Side-chain changes in a nanobody against a DUF5615 domain-containing protein

The target is a bacterial DUF5615 domain-containing protein: MSLQFLIDENLSNQYCIQLLRRSPQLVVHAIGQEGVPGYGAPDPEILRWCEDNDFVLVTEDRRSMPGHLEAHLAAGGHVPGILTLRPWASMGEVIEELLLLADVAVPDDLRDQLVFIPV

The starting binder is a nanobody, numbered sequentially along its chain: EVQLVESGGGLVQPGGSLRLSCAASGFSLRISGLSWVRQAPGKGLEWVATIIQLRDSIDYVDSVKGRFTISRDNAKKSLYLQMNSLRAEDTAVYYCAKESNELPDPGDFYRGQGTLVTVSS

A model of the two together, with the target as the first chain:
């Protein structure tokens, strides 16, 4: 079972493009695309969507996302996972890490967790 | 919650061997960087070895290369350190460590209570 990634609106549109060029079978979407949350959607709505659709969220939101995850879990929700970029990470490093995670990780590795990447 | 419990330490003669174990829970070994660190009496912490499964990466401090082997078993949720050709300077409390990936600062880590290795005649 392969991980599916939702790319937050604040990240470059090159993330989806580069991921798909390297792994065409990967399921990756960006906020604002058809069928996913629109630009400006509040984080609680995004987490609910990720839970309902089995997407791992990729975001730069290091400050508020931990609190949103805690609230989501406390309300009985779950997430497939949240990957938060480290401040020093380059786009190339993040893309390589996402490809490695898609290849190596299983769903339980990330379930209900917020993980900073690269690891 | 992250839990790490080290075991397998003891008294051994120089040239001897020990195998340290670390029982891990509350996180995935598969996506974590895992290390052994040690602290000799009256000294600071010294990094010994790191294994990162995600990248197929294993590194050792120079003083133990060729003598120590780090490994993991995902099914048993365990990290190991096989220590061969032990020397008096390997005497230390050994800790299993997980680098924090729940915090933005890469310098933080979790560790257990440690297991004592004494290398003495």
């Amino acid at each position: 079972m392969s991980l599916q990634f939702l790319i937050d609106e604040n990240l470059s549109n090159q993330y989806c493009i580069q991921l798909l060029r390297r792994s065409p079978q990967l399921v990756v979407h960006a906020i604002g695309q058809e069928g996913v949350p629109g630009y400006g959607a509040p984080d609680p709505e995004i987490l609910r969507w990720c839970e309902d659709n089995d997407f791992v969220l990729v975001t730069e939101d290091r400050r508020s996302m931990p609190g949103h995850l805690e609230a989501h879990l406390a309300a009985g929700g779950h997430v497939p996972g949240i990957l938060t970029l480290r401040p020093w990470a380059s786009m190339g490093e993040v893309i390589e890490e996402l490809l490695l995670l898609a290849d190596v990780a299983v769903p339980d590795d990330l379930r209900d967790q917020l993980v900073f990447i690269p690891v | 919650e992250v839990q790490l419990v080290e075991s397998g330490g003891g008294l051994v003669q120089p040239g001897g061997s020990l195998r340290l174990s670390c029982a891990a829970s509350g996180f995935s070994l598969r996506i974590s960087g895992l290390s052994w660190v040690r602290q000799a009496p009256g000294k600071g912490l010294e990094w010994v070895a790191t294994i990162i499964q995600l990248r197929d990466s294993i590194d050792y401090v120079d003083s133990v290369k060729g003598r120590f082997t780090i490994s993991r078993d995902n099914a048993k949720k365990s990290l190991y350190l096989q220590m061969n050709s032990l020397r008096a300077e390997d005497t230390a409390v050994y800790y299993c460590a997980k680098e924090s990936n729940e915090l933005p600062d890469p310098g933080d880590f979790y560790r257990g209570q440690g297991t004592l290795v004494t290398v003495s005649s």

All structures and binding effects described here come from computation, and none has been measured.

Step 1 sets Ile31Val against the starting binder, our first working design, and predicted binding is a tie. In CDR1, Ile31 rests against the target's Leu101, Asp109 and Leu110. Valine, one carbon smaller, no longer reaches Leu110, while elsewhere the binder's Glu99 gains a salt bridge to target Arg86. The smaller branched side chain seems adequate, but the working design keeps isoleucine.

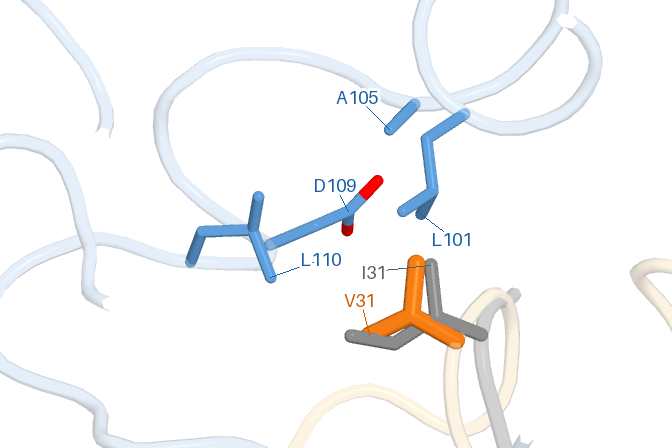
Ile31Val, with the old side chain in gray, the new one in orange, and target residues Leu101, Ala105, Asp109 and Leu110 in blue. These views use one predicted model apiece and draw its polar contacts as dashes; the text counts only contacts that most of the models share.

In step 2, with the working design as the baseline, Ile31Leu sharply lowers predicted affinity. The variant cannot be placed reliably on the target, so the fate of isoleucine's contacts is unknown. Leucine has the same size but branches farther from the backbone, which suggests that shape matters in this setting. Ile31 stays.

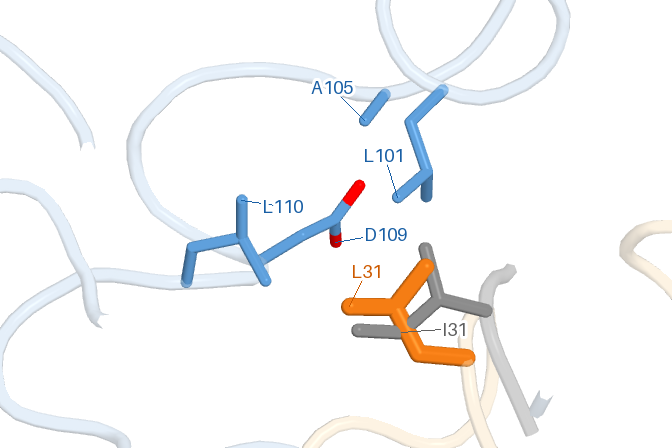
Ile31Leu beside target residues Leu101, Ala105, Asp109 and Leu110.

In step 3, Leu54Arg, compared with the working design, produces much looser predicted binding. Leu54 in CDR2 lies on a hydrophobic stretch of target helix formed by Leu100, Leu101 and Val104. The arginine variant has no trustworthy modelled arrangement, plausibly because burying a charge against that surface is costly. Leucine is retained.

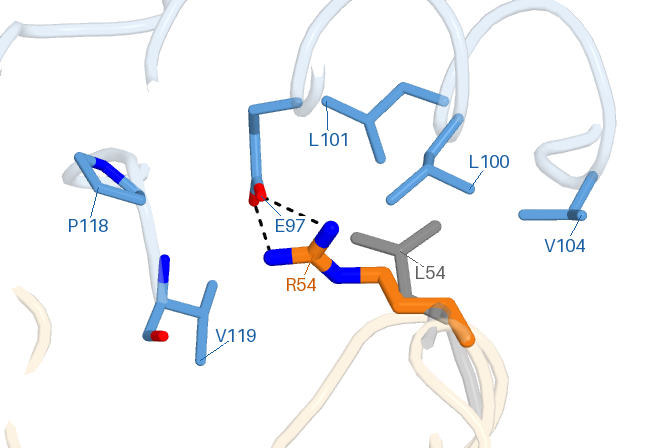
Leu54Arg with target residues including Glu97, Leu100, Leu101 and Val104.

In step 4, the predicted effect of Glu102Arg on binding is favorable. This CDR3 residue moves from grazing the target's Leu114 and Phe116 to grazing its Pro66, Leu69 and Glu70. The binder's Glu99 gains a salt bridge to target Arg86, and binder Asn101 trades its contacts with target Val115 and Phe116 for a hydrogen bond to the Leu114 backbone. A positive charge near Glu70 may help, as may the rearranged contacts. Arg102 joins the working design.

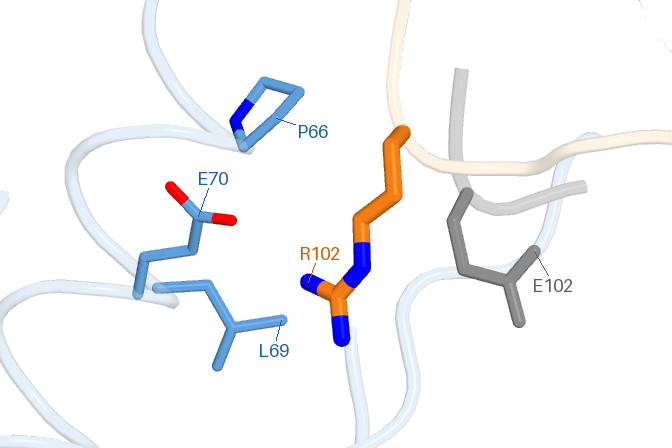
Glu102Arg near target Pro66, Leu69 and Glu70, with the old binder laid onto the new pose.

Step 5 tries Asn101Ser + Asp108Ser, which makes the modelled interaction neither stronger nor weaker than the working design's. Both positions are in CDR3. Serine at 101 does what asparagine does, touching target Leu114 and hydrogen bonding to its backbone, and binder position 108 has no lasting contact in either form. The binder's Arg30 loses its packing against target Asp109 at no evident cost. Neither change is kept.

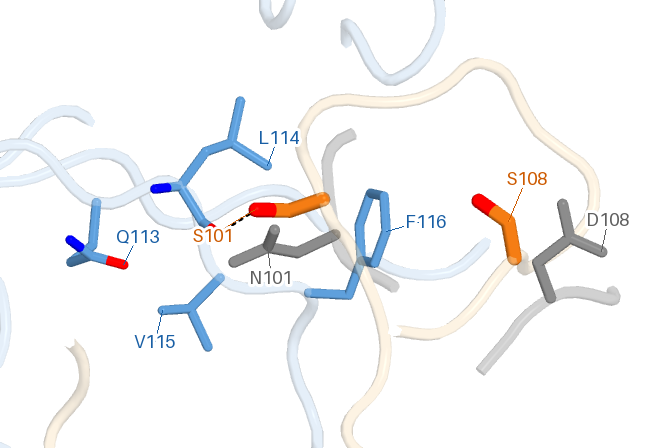
Asn101Ser + Asp108Ser with target residues Gln113, Leu114, Val115 and Phe116.

Step 6 puts Ser28Gly + Gly33Gln into CDR1, and predicted affinity decreases relative to the working design. Ser28 sits against target Asp109 and hydrogen bonds to it, whereas glycine has no hydroxyl to offer. Position 33 only skims target Val119 before and after. The lost serine bond is a reasonable suspect, although the paired changes cannot be separated. Both are dropped.

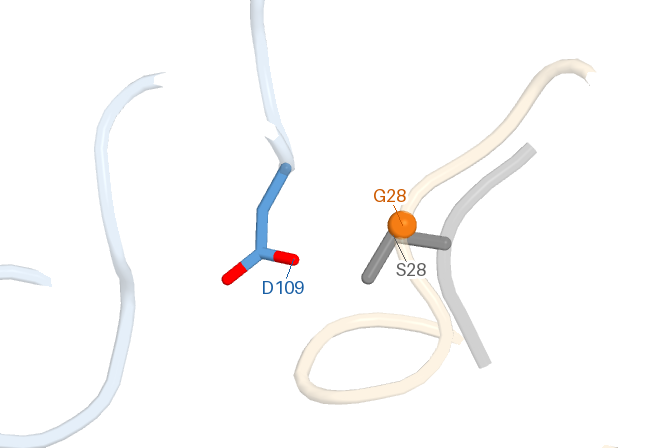
Ser28Gly next to target Asp109.

Step 7 sets Ile31Val + Gly33Arg against the working design, and the predicted advantage goes to the variant. Val31 keeps contact with target Asp109 and Leu110 but gives up Leu101. Unlike glycine, Arg33 lies against target Val119 and hydrogen bonds to its backbone, although it also approaches the like charge of target Arg86. Since valine alone is neutral in step 1, arginine's reach probably supplies the gain. Both changes are carried forward.

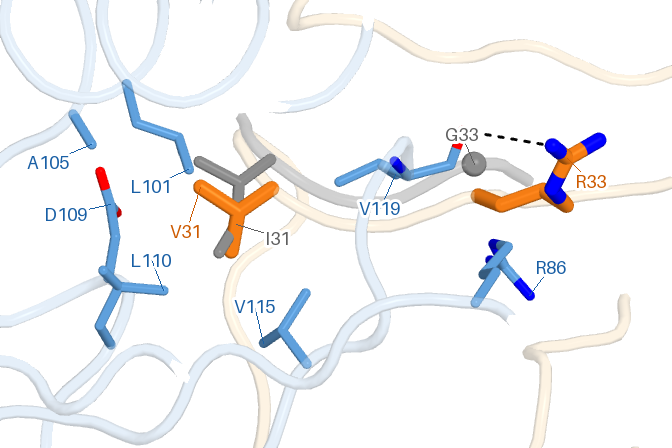
Ile31Val + Gly33Arg with target residues including Arg86, Asp109, Leu110 and Val119.

In step 8, taking the working design as the baseline, Ser28Asn + Val31Asp greatly lowers expected affinity. Binder Ser28 and Val31 both touch target Asp109, and Val31 also meets Leu110, but the variant yields no dependable complex to compare. Aspartate would bring a negative charge beside a carboxylate and a hydrophobic side chain, and asparagine might disturb the hydrogen bond at 28. Either could contribute, and neither is kept.

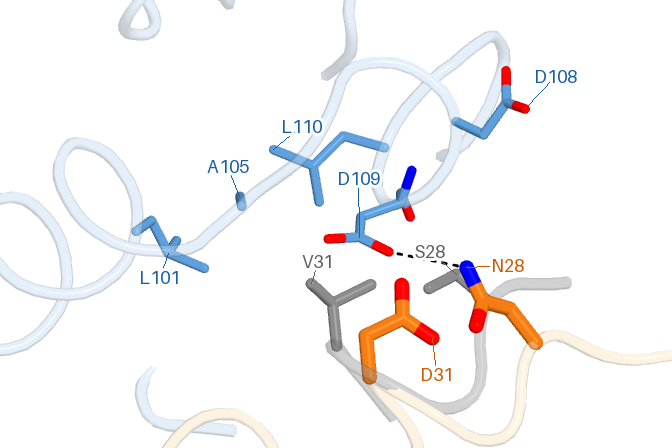
Ser28Asn + Val31Asp with target residues including Asp108, Asp109 and Leu110.

In step 9, Asn101Ile + Leu103Ser produces tighter predicted binding than the working design. By now Asn101 only brushes the target strand around Leu114, whereas Ile101 settles against target Pro66 and Leu114. Binder Arg102 also gains contact with Pro66, while binder Pro104 leaves target Arg62. Position 103 hardly meets target Phe116 in either form. Better nonpolar packing is a likely explanation, though neither change is tested alone. Both enter the working design.

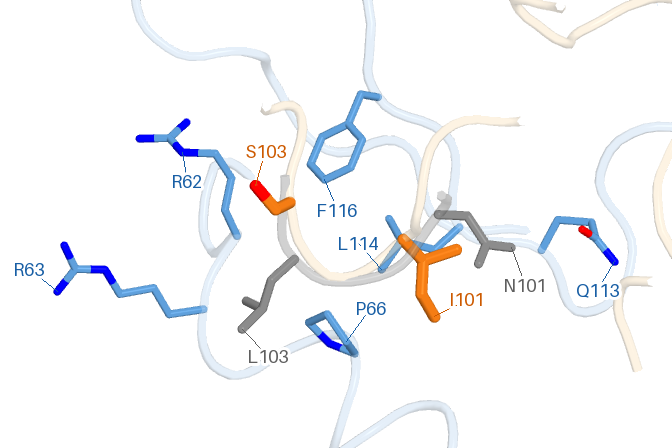
Asn101Ile + Leu103Ser with target residues including Arg62, Pro66, Leu114 and Phe116.

In step 10, the computed effect of Ser28Arg on binding is detrimental. Arginine forms a salt bridge with target Asp108, bonds to its backbone and reaches target Gln113. However, it gives up serine's hydrogen bond to target Asp109 and comes close to the positive target Arg111. These costs may outweigh the additions, a reminder that new contacts need not improve an interface. Ser28 stays.

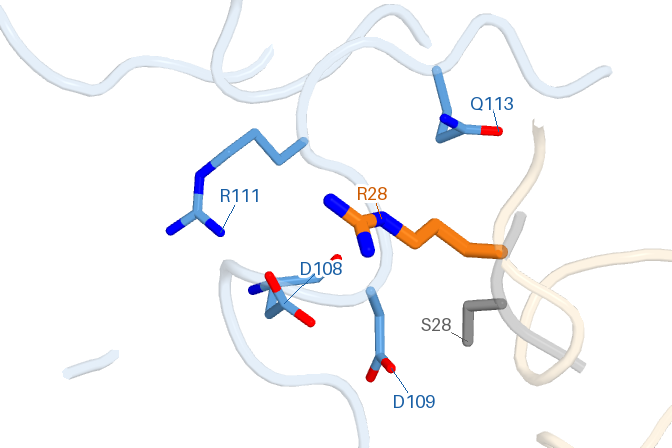
Ser28Arg among target residues Asp108, Asp109, Arg111 and Gln113.

In step 11, relative to the working design, Val31Leu + Ile101Ser makes the predicted interaction weaker. Leu31 adds target Leu101 to valine's contacts, while Ser101 loses isoleucine's close fit against target Pro66 and Leu114. That lost packing could explain the result, but leucine at 31 also fares poorly in step 2, so the cost may be shared. The pair is set aside.

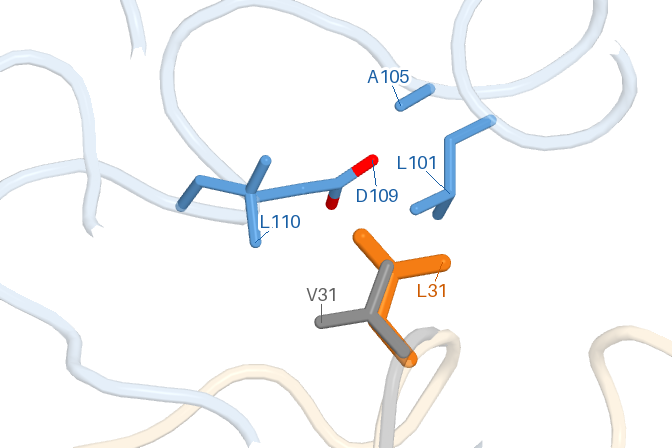
Val31Leu beside target residues Leu101, Ala105, Asp109 and Leu110.

Step 12 places Gly26Tyr on the binder, and predicted affinity matches that of the working design. This CDR1 position hydrogen bonds to target Gln113 through its own backbone, which tyrosine can do as well as glycine. The ring finds no partner on the target, and the working design keeps Gly26.

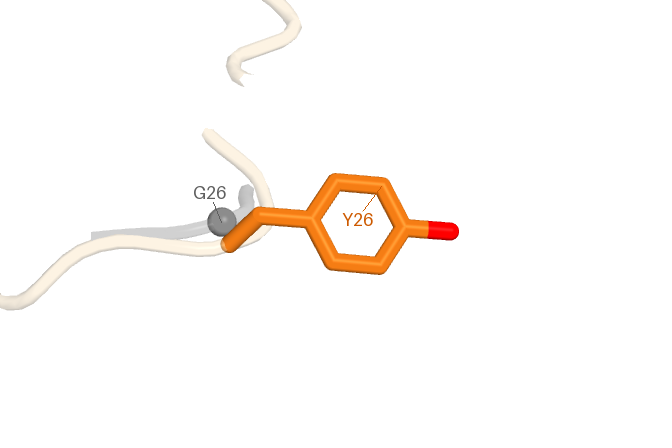
Gly26Tyr, with no target residue near enough to be drawn.

Step 13 compares Glu99Thr with the working design, and the working design has a large predicted advantage. Glu99 in CDR3 forms a salt bridge with target Arg86 and leans on target Phe116. Short, uncharged threonine scarcely reaches Arg86, and binder Leu54 and Arg102 lose contact with target Val119 and Pro66, respectively. Binder Pro104 gains a backbone hydrogen bond to Arg86, apparently a poor substitute for the charge pair. Glu99 is retained.

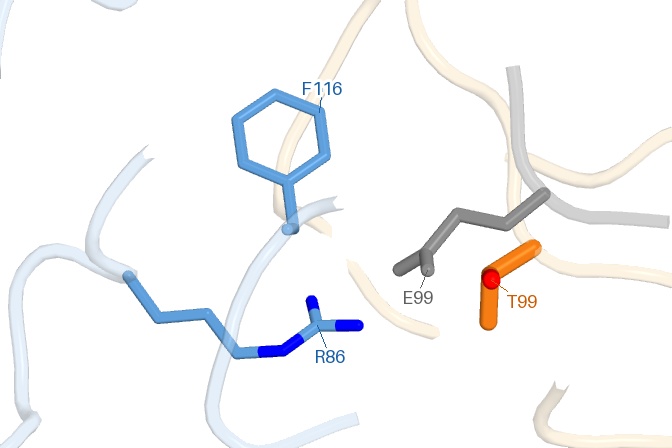
Glu99Thr with target residues Arg86 and Phe116.

In step 14, with the working design as the baseline, Ser32Arg lowers modelled affinity. Ser32 in CDR1 makes only glancing contact with target Val119. Arginine extends to the target strand, hydrogen bonding to Gln113 and the Leu114 backbone and lying against Val115. Meanwhile binder Glu99 loses its contact with target Phe116, so the long side chain may unsettle CDR3 along the same strand. Serine stays.

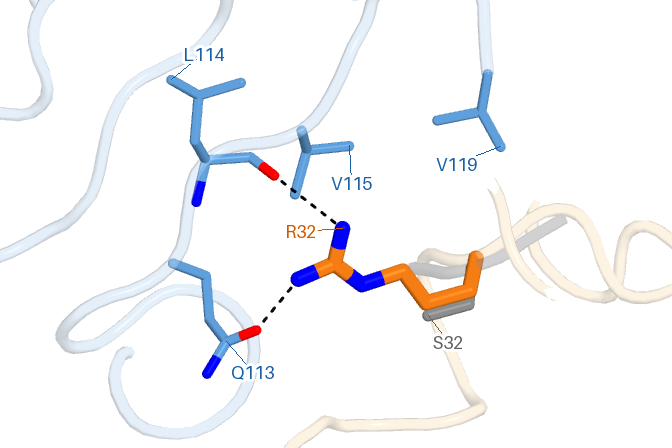
Ser32Arg with target residues Gln113, Leu114, Val115 and Val119.

In step 15, Ser28Lys + Glu99Thr produces far looser predicted binding than the working design. No convincing bound structure emerges. The changes remove the serine that bonds to target Asp109 and the glutamate that pairs with target Arg86. Glu99Thr alone is very costly in step 13, so this result says little about lysine itself. Neither change is adopted.

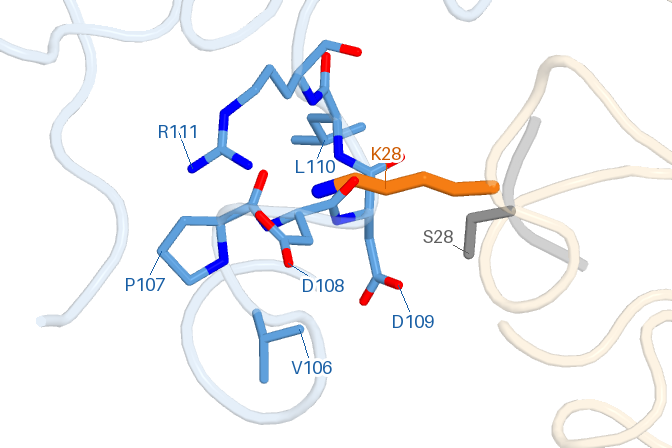
Ser28Lys near target Asp108, Asp109 and Arg111, with the variant laid onto the earlier design's pose.

In step 16, the predicted effect of Val31Phe + Arg33Tyr on binding is strongly detrimental. Phe31 spreads beyond valine's footprint onto target Leu101, Val104 and Ala105, but the hydrogen bonds from binder Gly26 to target Gln113 and from binder Ser28 to target Asp109 disappear. Tyr33 also loses arginine's bond to the target Val119 backbone. A ring nudging CDR1 out of place and a lost anchor at 33 could both matter. The working design is unchanged.

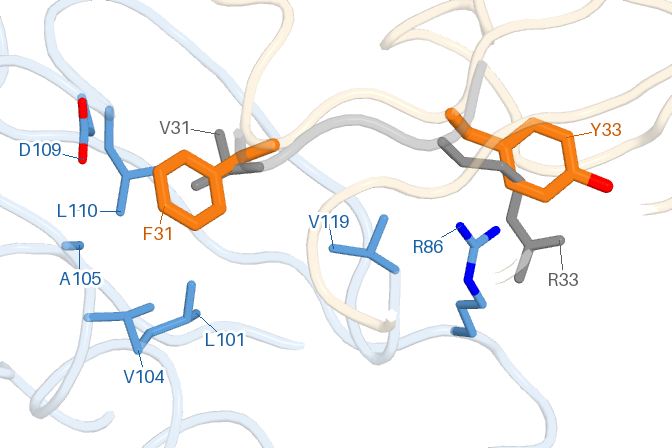
Val31Phe + Arg33Tyr with target residues including Arg86, Leu101, Asp109 and Val119.

In step 17, relative to the working design, Val31Tyr + Pro104Gln makes the computed interaction much weaker. Tyr31 adds contacts with target Leu101 and Ala105 and hydrogen bonds to target Asp109, yet binder Gly26 and Ser28 lose the same bonds as in step 16, again suggesting crowding. In CDR3, Pro104 rests on target Pro87 and Phe116, whereas glutamine meets target Arg63 instead. The cost cannot be assigned to one change, and both are discarded.

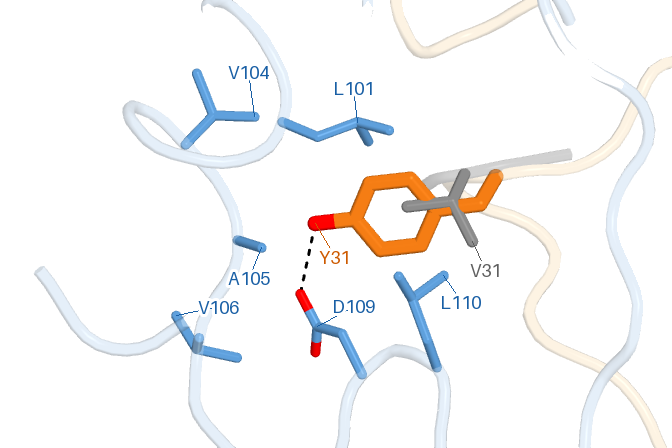
Val31Tyr with target residues including Leu101, Ala105, Asp109 and Leu110.

Step 18 introduces Arg30Met into CDR1, and expected affinity is level with the working design. Methionine still lies against target Asp109 but cannot form arginine's salt bridge. That bridge seems to add little net benefit, perhaps because water solvates the separate charges about as well. Arg30 remains.

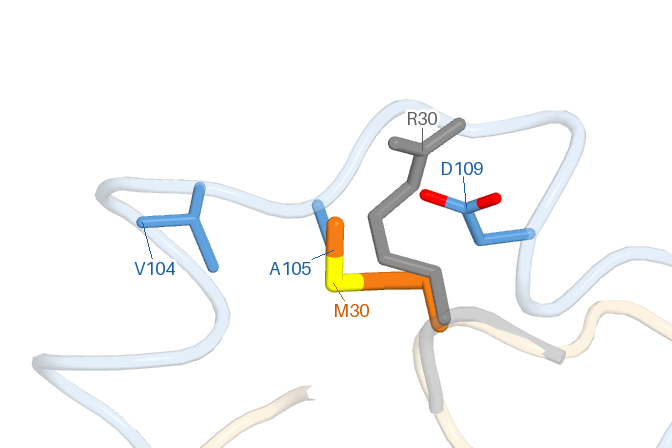
Arg30Met beside target residues Val104, Ala105 and Asp109.

Step 19 sets Leu34Met against the working design, and predicted binding is a tie. Neither side chain at this CDR1 position makes sustained contact with the target, which fits the neutral result. Nearby, binder Val31 picks up contact with target Leu101 without evident benefit. Leu34 is kept.

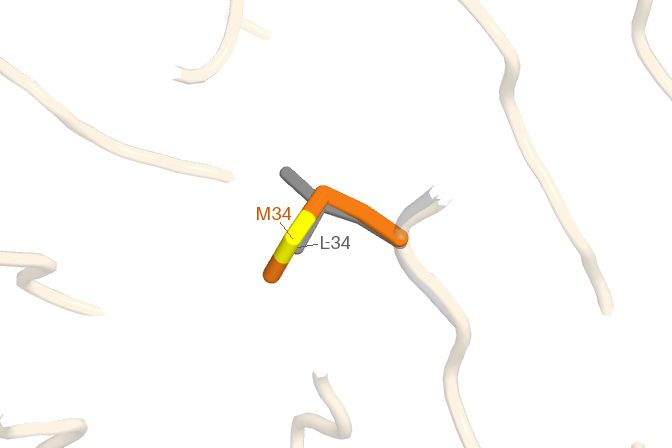
Leu34Met, with no target residue near enough to be drawn.

The best design overall is the working design reached in step 9. It carries Ile31Val + Gly33Arg + Asn101Ile + Glu102Arg + Leu103Ser and is predicted to bind far better than the start, with a confidently modelled interface.

Its sequence is: EVQLVESGGGLVQPGGSLRLSCAASGFSLRVSRLSWVRQAPGKGLEWVATIIQLRDSIDYVDSVKGRFTISRDNAKKSLYLQMNSLRAEDTAVYYCAKESIRSPDPGDFYRGQGTLVTVSS

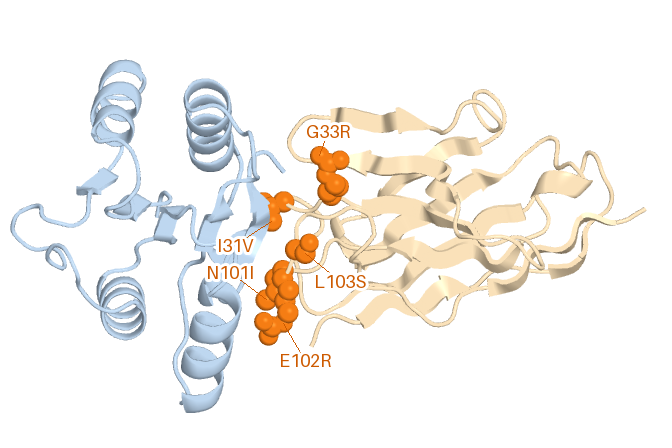
The whole final complex, with the target in pale blue, the binder in pale orange and the side chains that differ from the start as orange spheres.

In CDR1, the predictions favor compact side chains around target Asp109: a serine at 28 to hydrogen bond with it, and valine or isoleucine at 31 to fit beside it and target Leu110. They also favor arginine at 33, which reaches the backbone of target Val119. Binder position 26 holds target Gln113 through its backbone and tolerates tyrosine, while positions 30 and 34 tolerate methionine.

In CDR2, the predictions favor hydrophobic Leu54 against the target helix bearing Leu100, Leu101 and Val104. Binder Ile52 touches target Val119 and binder Arg55 pairs with target Glu97, although neither is varied here. In CDR3, they favor acidic Glu99 facing target Arg86, nonpolar Ile101 against target Pro66 and Leu114, and basic Arg102, which forms a salt bridge with target Glu70 in the final model. Binder Pro104 completes the surface against target Pro87 and Phe116.

The predictions argue against removing the acid at binder position 99, against arginine at 28, 32 or 54, and against leucine at 31. Aspartate and aromatic rings at 31 also look unsuitable, though they appear only in paired changes. Overall, they favor side chains that add packing or a complementary charge while preserving the Ser28 hydrogen bond, the Leu54 packing and the Glu99 salt bridge.